# Substitutions in a minibinder against an archaeal 4Fe-4S protein

The starting design was an 89-residue minibinder that laid its third and fourth helices against a 4Fe-4S dicluster domain-containing protein from a Candidatus Bathyarchaeota archaeon. All structures and effects were computed rather than measured, with outcomes drawn from comparisons of predicted interfaces.

Target sequence: MGGGFKPYVNIDRCKGCSICVDVCPVKIFKISTSPNSRGYYYTTIVGGGCVGCRLCEYMCPDFAVYVVEDNL

Starting design: SPSIIDRIIETASRIVDGTISEEEAEEVVREAREEKDKLTPEDKKEYYKGMREIAKRLMAKEGNPEYAERMKLFMSFIREVNLIIREIP

This is the structural model for those sequences.
């Protein structure tokens, strides 16, 4: 069984541009309903099933979203 | 003449459409580097808005047989641009 992929969000770097929400083919991101300590609404992970495409990671202009492959 | 942000967004759009060469895209990155000290927080907001629209078009193109080739150039271009954009305050 191959490992899975998990997205992560650095909340302190995220400025809420919503690019990751729109680019994810499995739609596992939503923007938060409360701001972070710097006043930005930020990306949250609300689903599973990341397919490891890394589009969110590459398109994030603030380098807040990244994908890690789980080793088994 | 259009701003460098407008040119970046247009270039990203043309990569998705397959209507621009790697060399042309690299030239836009070089121009953006040369102008980075002139970029403002408003330019960054315009970039966010434009790239969100590109992301939607990228998803609409899924299934196109040339998609993999375009994505290779797109990801390279976007990474280089984002290294510039993150320096905007």

On helix 3, binder K44 and Y48 made polar bonds to target D62, binder R52 formed a salt bridge with target D22, and binder A55 and M59 rested on target V23. On helix 4, binder F74 and I78 covered the target's own M59, while binder N82, L83 and R86 gathered around target F63. This was the first working design, and each mutant was compared with the working design from which it was made.

## Y48R/F74W

Y48R/F74W was predicted to impair binding severely, and no reliable complex emerged. Binder Y48 had lain against target C17 and P61 while hydrogen-bonding to D62. Flexible arginine may have replaced that ring poorly, or tryptophan may have crowded target M59.

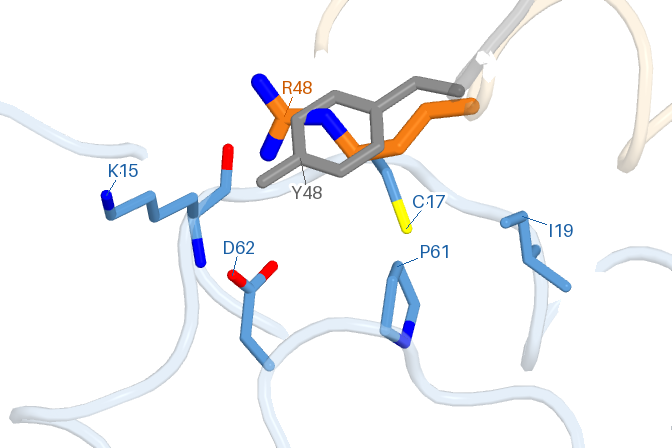
Y48R overlaid on the earlier pose, with the old side chain gray, the new one orange, and target residues including C17, P61 and D62 blue. Throughout, dashed lines are the polar contacts of just the one model drawn; the discussion ignores those that don't recur across predictions.

## M59Q/R79Y

M59Q/R79Y scored far below the working design, with no trustworthy placement. Binder M59 had touched target V23 and P25, a nonpolar patch that probably suited glutamine's amide poorly. Binder R79, beside target Y58, also changed, so the cause remained open.

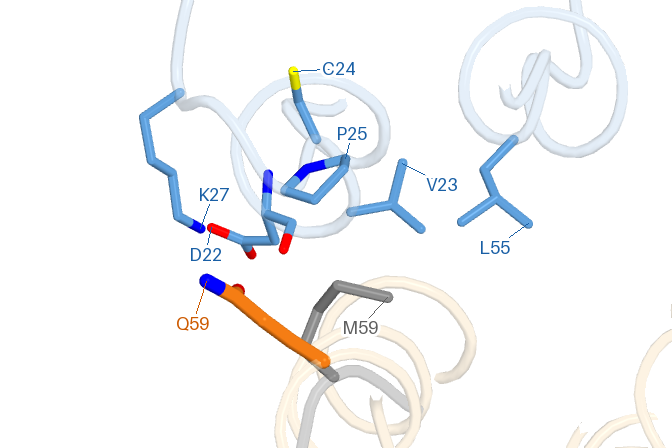
M59Q overlaid on the earlier pose, near target V23 and P25.

## R52N/I78M

The predicted effect of R52N/I78M was strongly negative, and the binder's position became uncertain. Asparagine, short and neutral, could not reproduce the salt bridge from binder R52 to target D22. That was a plausible cause, although I78M may also have disturbed packing against target M59.

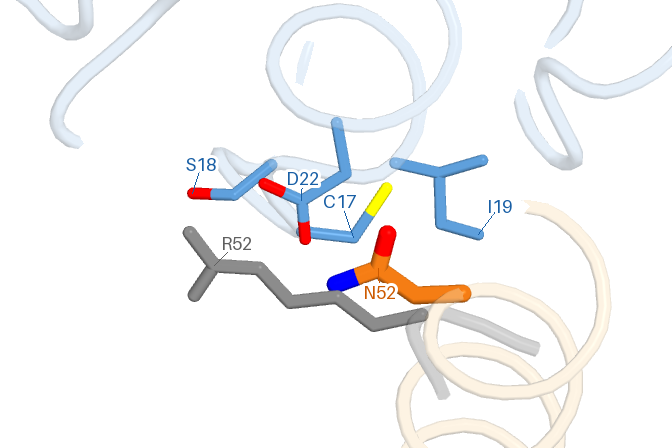
R52N overlaid on the earlier pose, near target S18 and D22.

## L58G/L83M/I85V

Predicted binding was much weaker for L58G/L83M/I85V, which gave no dependable complex. Binder L58 and I85 had only grazed the target, whereas L83 had rested on target F63. Glycine may have destabilized helix 3, but its effect was not isolated.

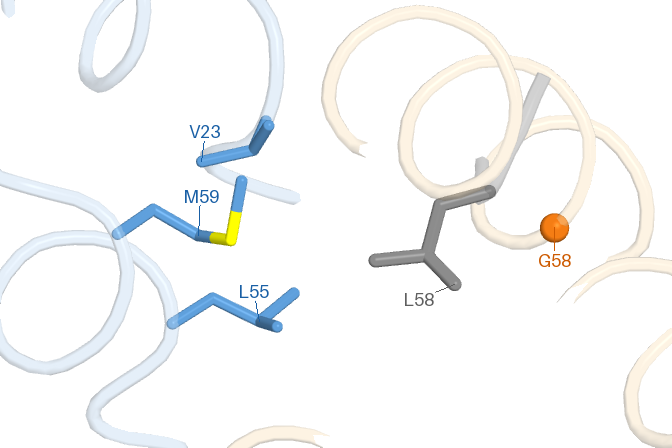
L58G with target V23, L55 and M59.

## R52I/I78G/N82M

R52I/I78G/N82M was predicted to diminish binding sharply, leaving the arrangement unresolved. It removed the charge that paired with target D22, the side chain over target M59, and the amide that hydrogen-bonded to the backbone of target Y58. Any of these losses could have mattered.

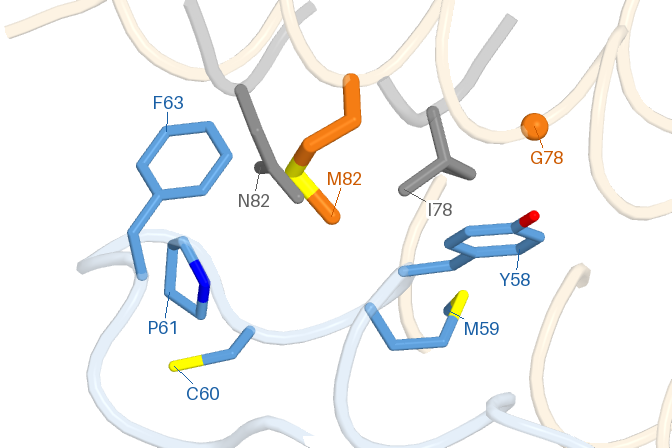
N82M and I78G with target Y58, M59, P61 and F63.

## E35Q/R86A

E35Q/R86A was predicted to improve binding and became the working design. Binder A86 still touched target F63, suggesting that a small nonpolar group sufficed beside that ring. Binder position 35, on helix 2, had no lasting target contact in either form, and binder R79 lost its contact with target Y58. The contacts alone did not explain the gain.

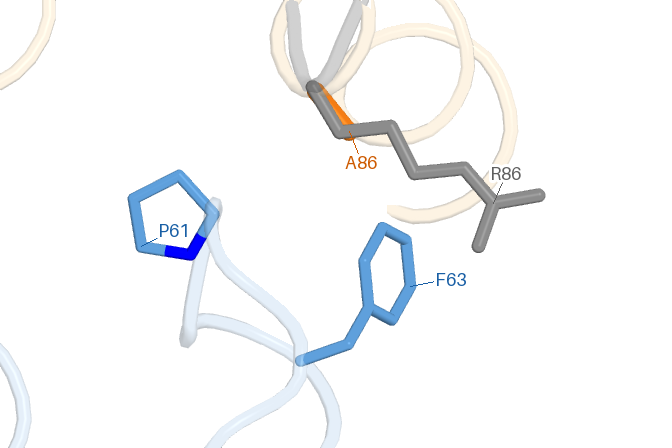
R86A with target P61 and F63.

## L58F/M75K

L58F/M75K scored far below the new working design and could not be placed reliably. Binder M75 had lain against target L55 and Y58, where lysine's charge was probably unwelcome. A bulky ring at binder position 58 may also have crowded target V23 and M59.

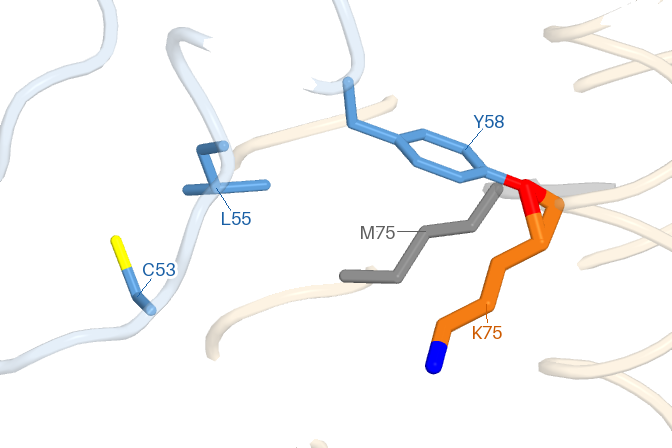
M75K with target C53, L55 and Y58.

## M59L/S76K

Predicted binding was stronger with M59L/S76K, and both substitutions were carried forward. Binder L59 kept the contacts with target V23 and P25, and binder E62 newly reached target L55. Leucine, less flexible than methionine, may have fitted the nonpolar patch at a lower entropic cost. Binder position 76 made no persistent target contact before or after, though it could have contributed indirectly.

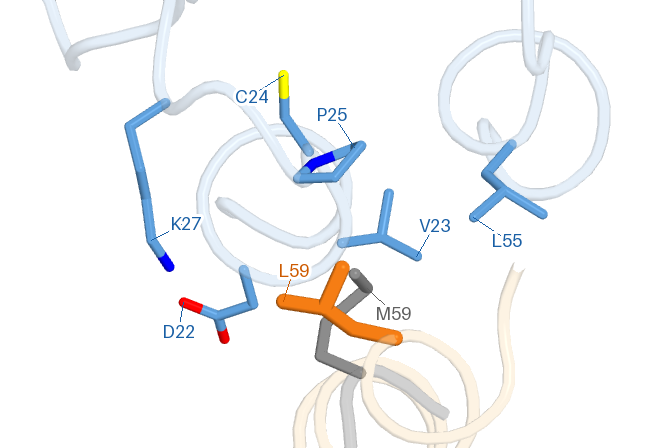
M59L with target V23, P25 and L55.

## R52K/L83K

For R52K/L83K, the predicted effect was strongly negative. Binder K52 preserved the salt bridge to target D22 and hydrogen-bonded to S18, but binder K56 lost its contact with D22. Binder K83 only brushed target F63, where leucine had packed. That lost hydrophobic contact was a likely cause, though lysine may also have been an imperfect stand-in for arginine.

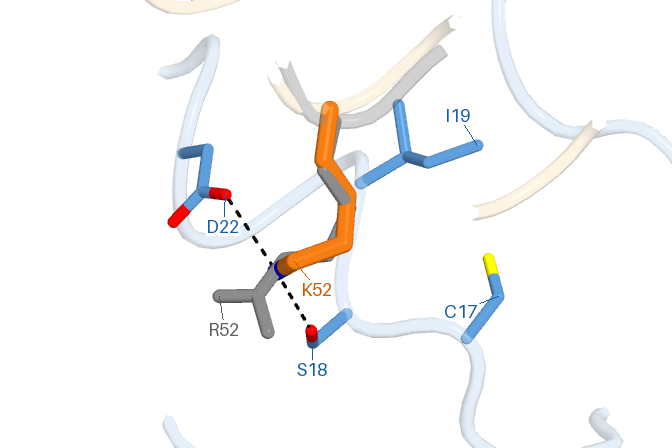
R52K with target S18, I19 and D22.

## L59M/R70I/M75F

L59M/R70I/M75F was predicted to impair binding greatly. Binder M59 touched target V23 and L55 but not P25, binder F75 met target L55 and Y58, and binder position 70 remained without steady contact. Elsewhere, binder M51, A55 and E62 lost their contacts with target I19, D22 and L55, respectively. The new side chains may have unsettled the seating of helix 3.

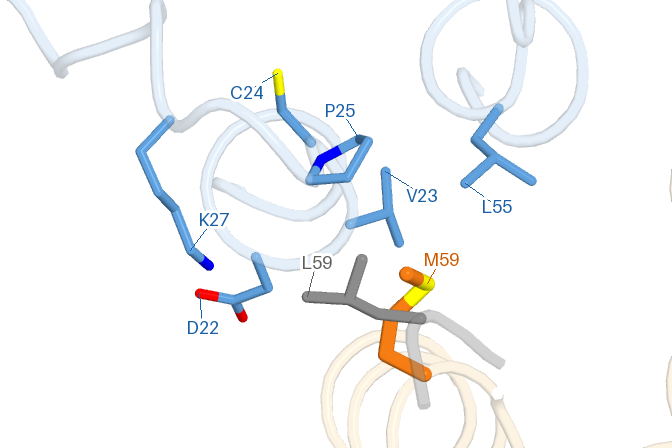
L59M with target V23, P25 and L55.

## A55M/R79F

A55M/R79F scored far below the working design and yielded no credible complex. Binder A55 had nestled among target D22, V23 and M59, probably with little room for methionine. Binder R79 no longer had a steady target contact, which made crowding at position 55 the likelier explanation.

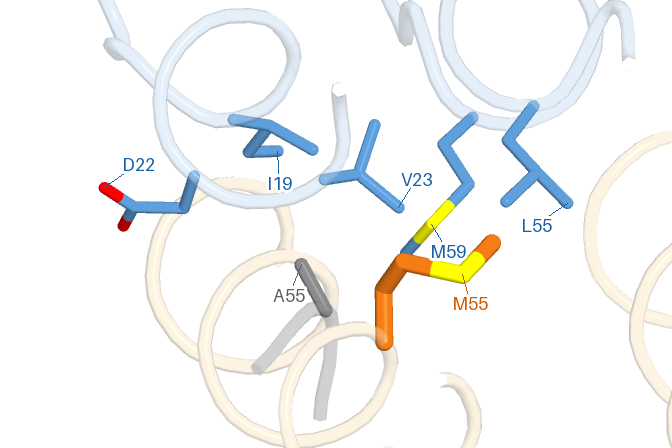
A55M overlaid on the earlier pose, near target D22, V23 and M59.

## Y48H/R52S

With Y48H/R52S, predicted binding was far weaker and the docking uncertain. Binder Y48 had hydrogen-bonded to target D62, and binder R52 had lain across target S18 and I19 while pairing with D22. The shorter replacements probably could not supply the same packing and polar reach.

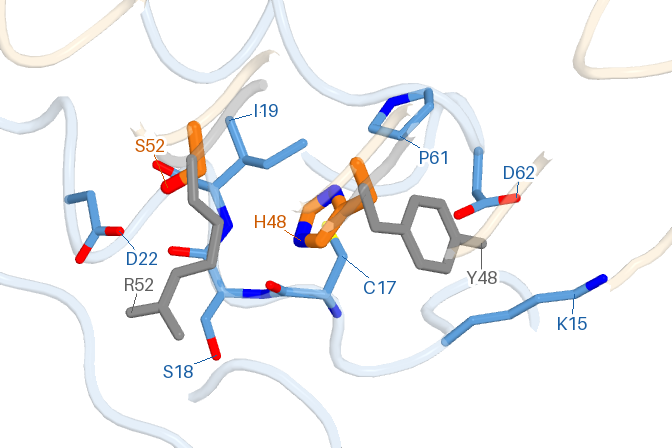
Y48H and R52S overlaid on the earlier pose, near target S18, D22, P61 and D62.

## I9V/E62M/N64Q

I9V/E62M/N64Q was predicted to boost binding and became the working design. In the binder's loop, M62 only skimmed target L55, where glutamate had packed, and binder positions 9 and 64 still lacked lasting target contacts. However, binder R52 gained packing against target D22, and binder L58 against target L55. The benefit may have come from better seating of helix 3, but no single substitution could be credited.

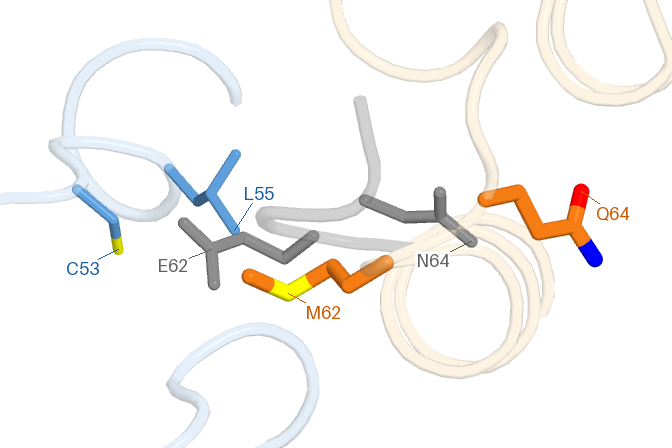
E62M and N64Q with target C53 and L55.

## F74M/A86L

F74M/A86L left predicted binding essentially unchanged and was not kept. Binder position 74 lost its contact with target M59, which binder I78 took up, while binder L86 reached target D62 as well as F63. Among other shifts, binder N82 gained a hydrogen bond to the backbone of target C60, and binder Y47 left target P61. Gains and losses apparently balanced.

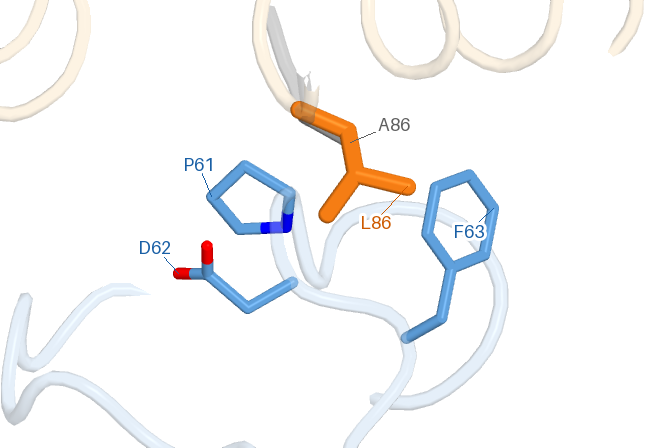
A86L with target P61, D62 and F63.

## M51L/L59M

M51L/L59M was predicted to diminish binding greatly. Binder L51 kept target I19 and added target M59, while the restored binder M59 still touched target V23 and P25. Binder M62 settled against target L55, and binder A55 lost target D22. These modest changes did not account for so large a drop.

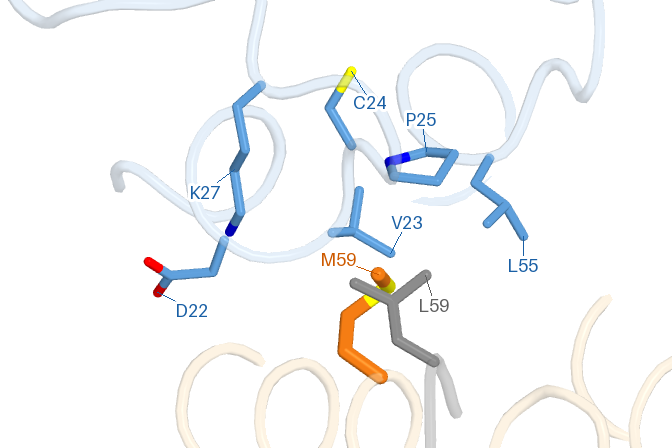
L59M with target D22, V23 and P25.

## R52I/I54V/A55V

The predicted effect of R52I/I54V/A55V was strongly negative, and the binder shifted on the target. Binder I52 could not form the salt bridge to target D22, binder V54 lacked any steady contact, and binder V55 traded target D22 for L55. Binder K44 also lost its salt bridge to target D62. The missing charge and added bulk may together have displaced helix 3.

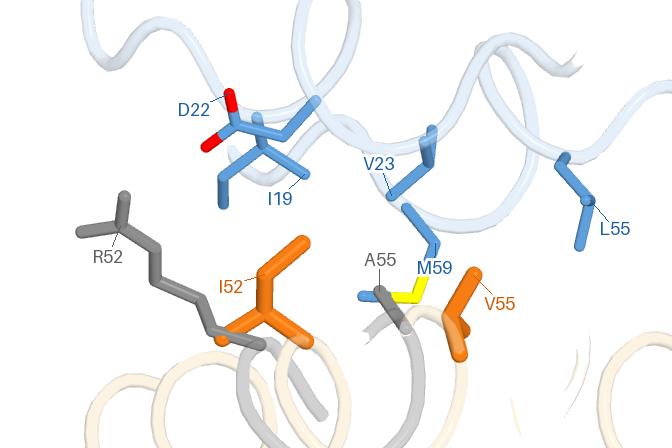
R52I and A55V near target D22, V23 and M59, with the old binder overlaid on the new pose.

## F74N/I88L

F74N/I88L scored about level with the working design and was not adopted. Binder position 74 again let go of target M59, which binder L58 now met in place of target L55. Binder M62 and M75 gained contacts with L55, while binder position 88 still only grazed target K15. The ring of binder F74 thus seemed dispensable, perhaps because other side chains compensated.

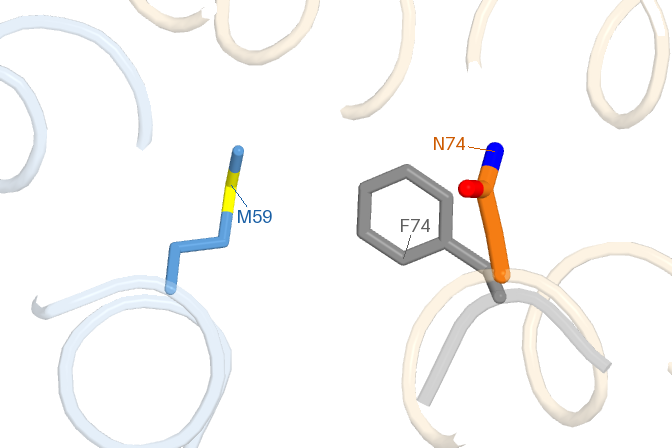
F74N with target M59.

## K56S/L59I

Predicted binding was much weaker for K56S/L59I. Binder S56 scarcely reached target D22, and binder I59 kept target V23 but lost P25. Binder R52 and L58 also lost their packing against target D22 and L55, respectively. Serine may have been too short, or β-branched isoleucine poorly shaped for leucine's place.

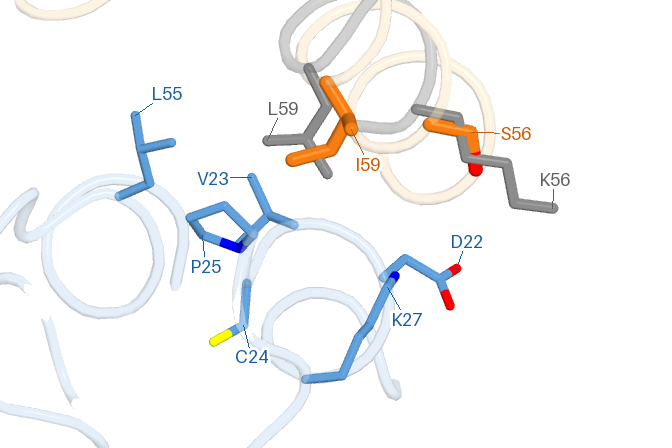
L59I and K56S with target D22, V23 and P25.

## The final design: I9V/E35Q/M59L/E62M/N64Q/S76K/R86A

The best design combined E35Q/R86A, M59L/S76K and I9V/E62M/N64Q. Its interface was modelled with confidence, and its predicted binding was far stronger than that of the starting design.

Final design: SPSIIDRIVETASRIVDGTISEEEAEEVVREAREQKDKLTPEDKKEYYKGMREIAKRLLAKMGQPEYAERMKLFMKFIREVNLIIAEIP

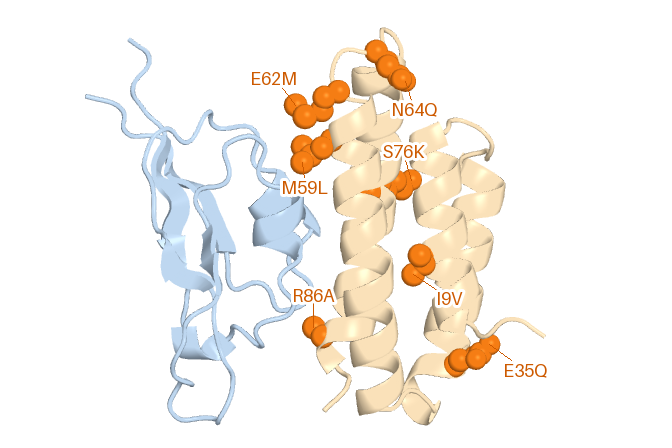
The final complex, with the target pale blue, the binder pale orange, and side chains that differ from the start as orange spheres.

## What this target wants from a binder

The predictions favored a helix 3 that combined polar bonds to the target's aspartates with close nonpolar packing. Binder K44 supplied a positive charge to target D62, and Y48 supplied a hydroxyl to the same residue and a ring over target C17 and P61. Binder R52 and K56 brought long, basic side chains to target D22. Small alanine was favored at binder position 55, and leucine at 59 against target V23 and P25.

On helix 4, the predictions favored nonpolar M75 against target Y58, the amide of N82 bonded to the target backbone, and hydrophobic L83 against target F63. Binder position 86 accepted alanine or leucine, and position 74 tolerated methionine or asparagine.

Because substitutions always came in groups, each preference was an inference. On that basis, the predictions argued against replacing binder Y48 or R52, enlarging A55, exchanging L59 even for similar residues, placing lysine at 75 or 83, or putting glycine into the interface helices.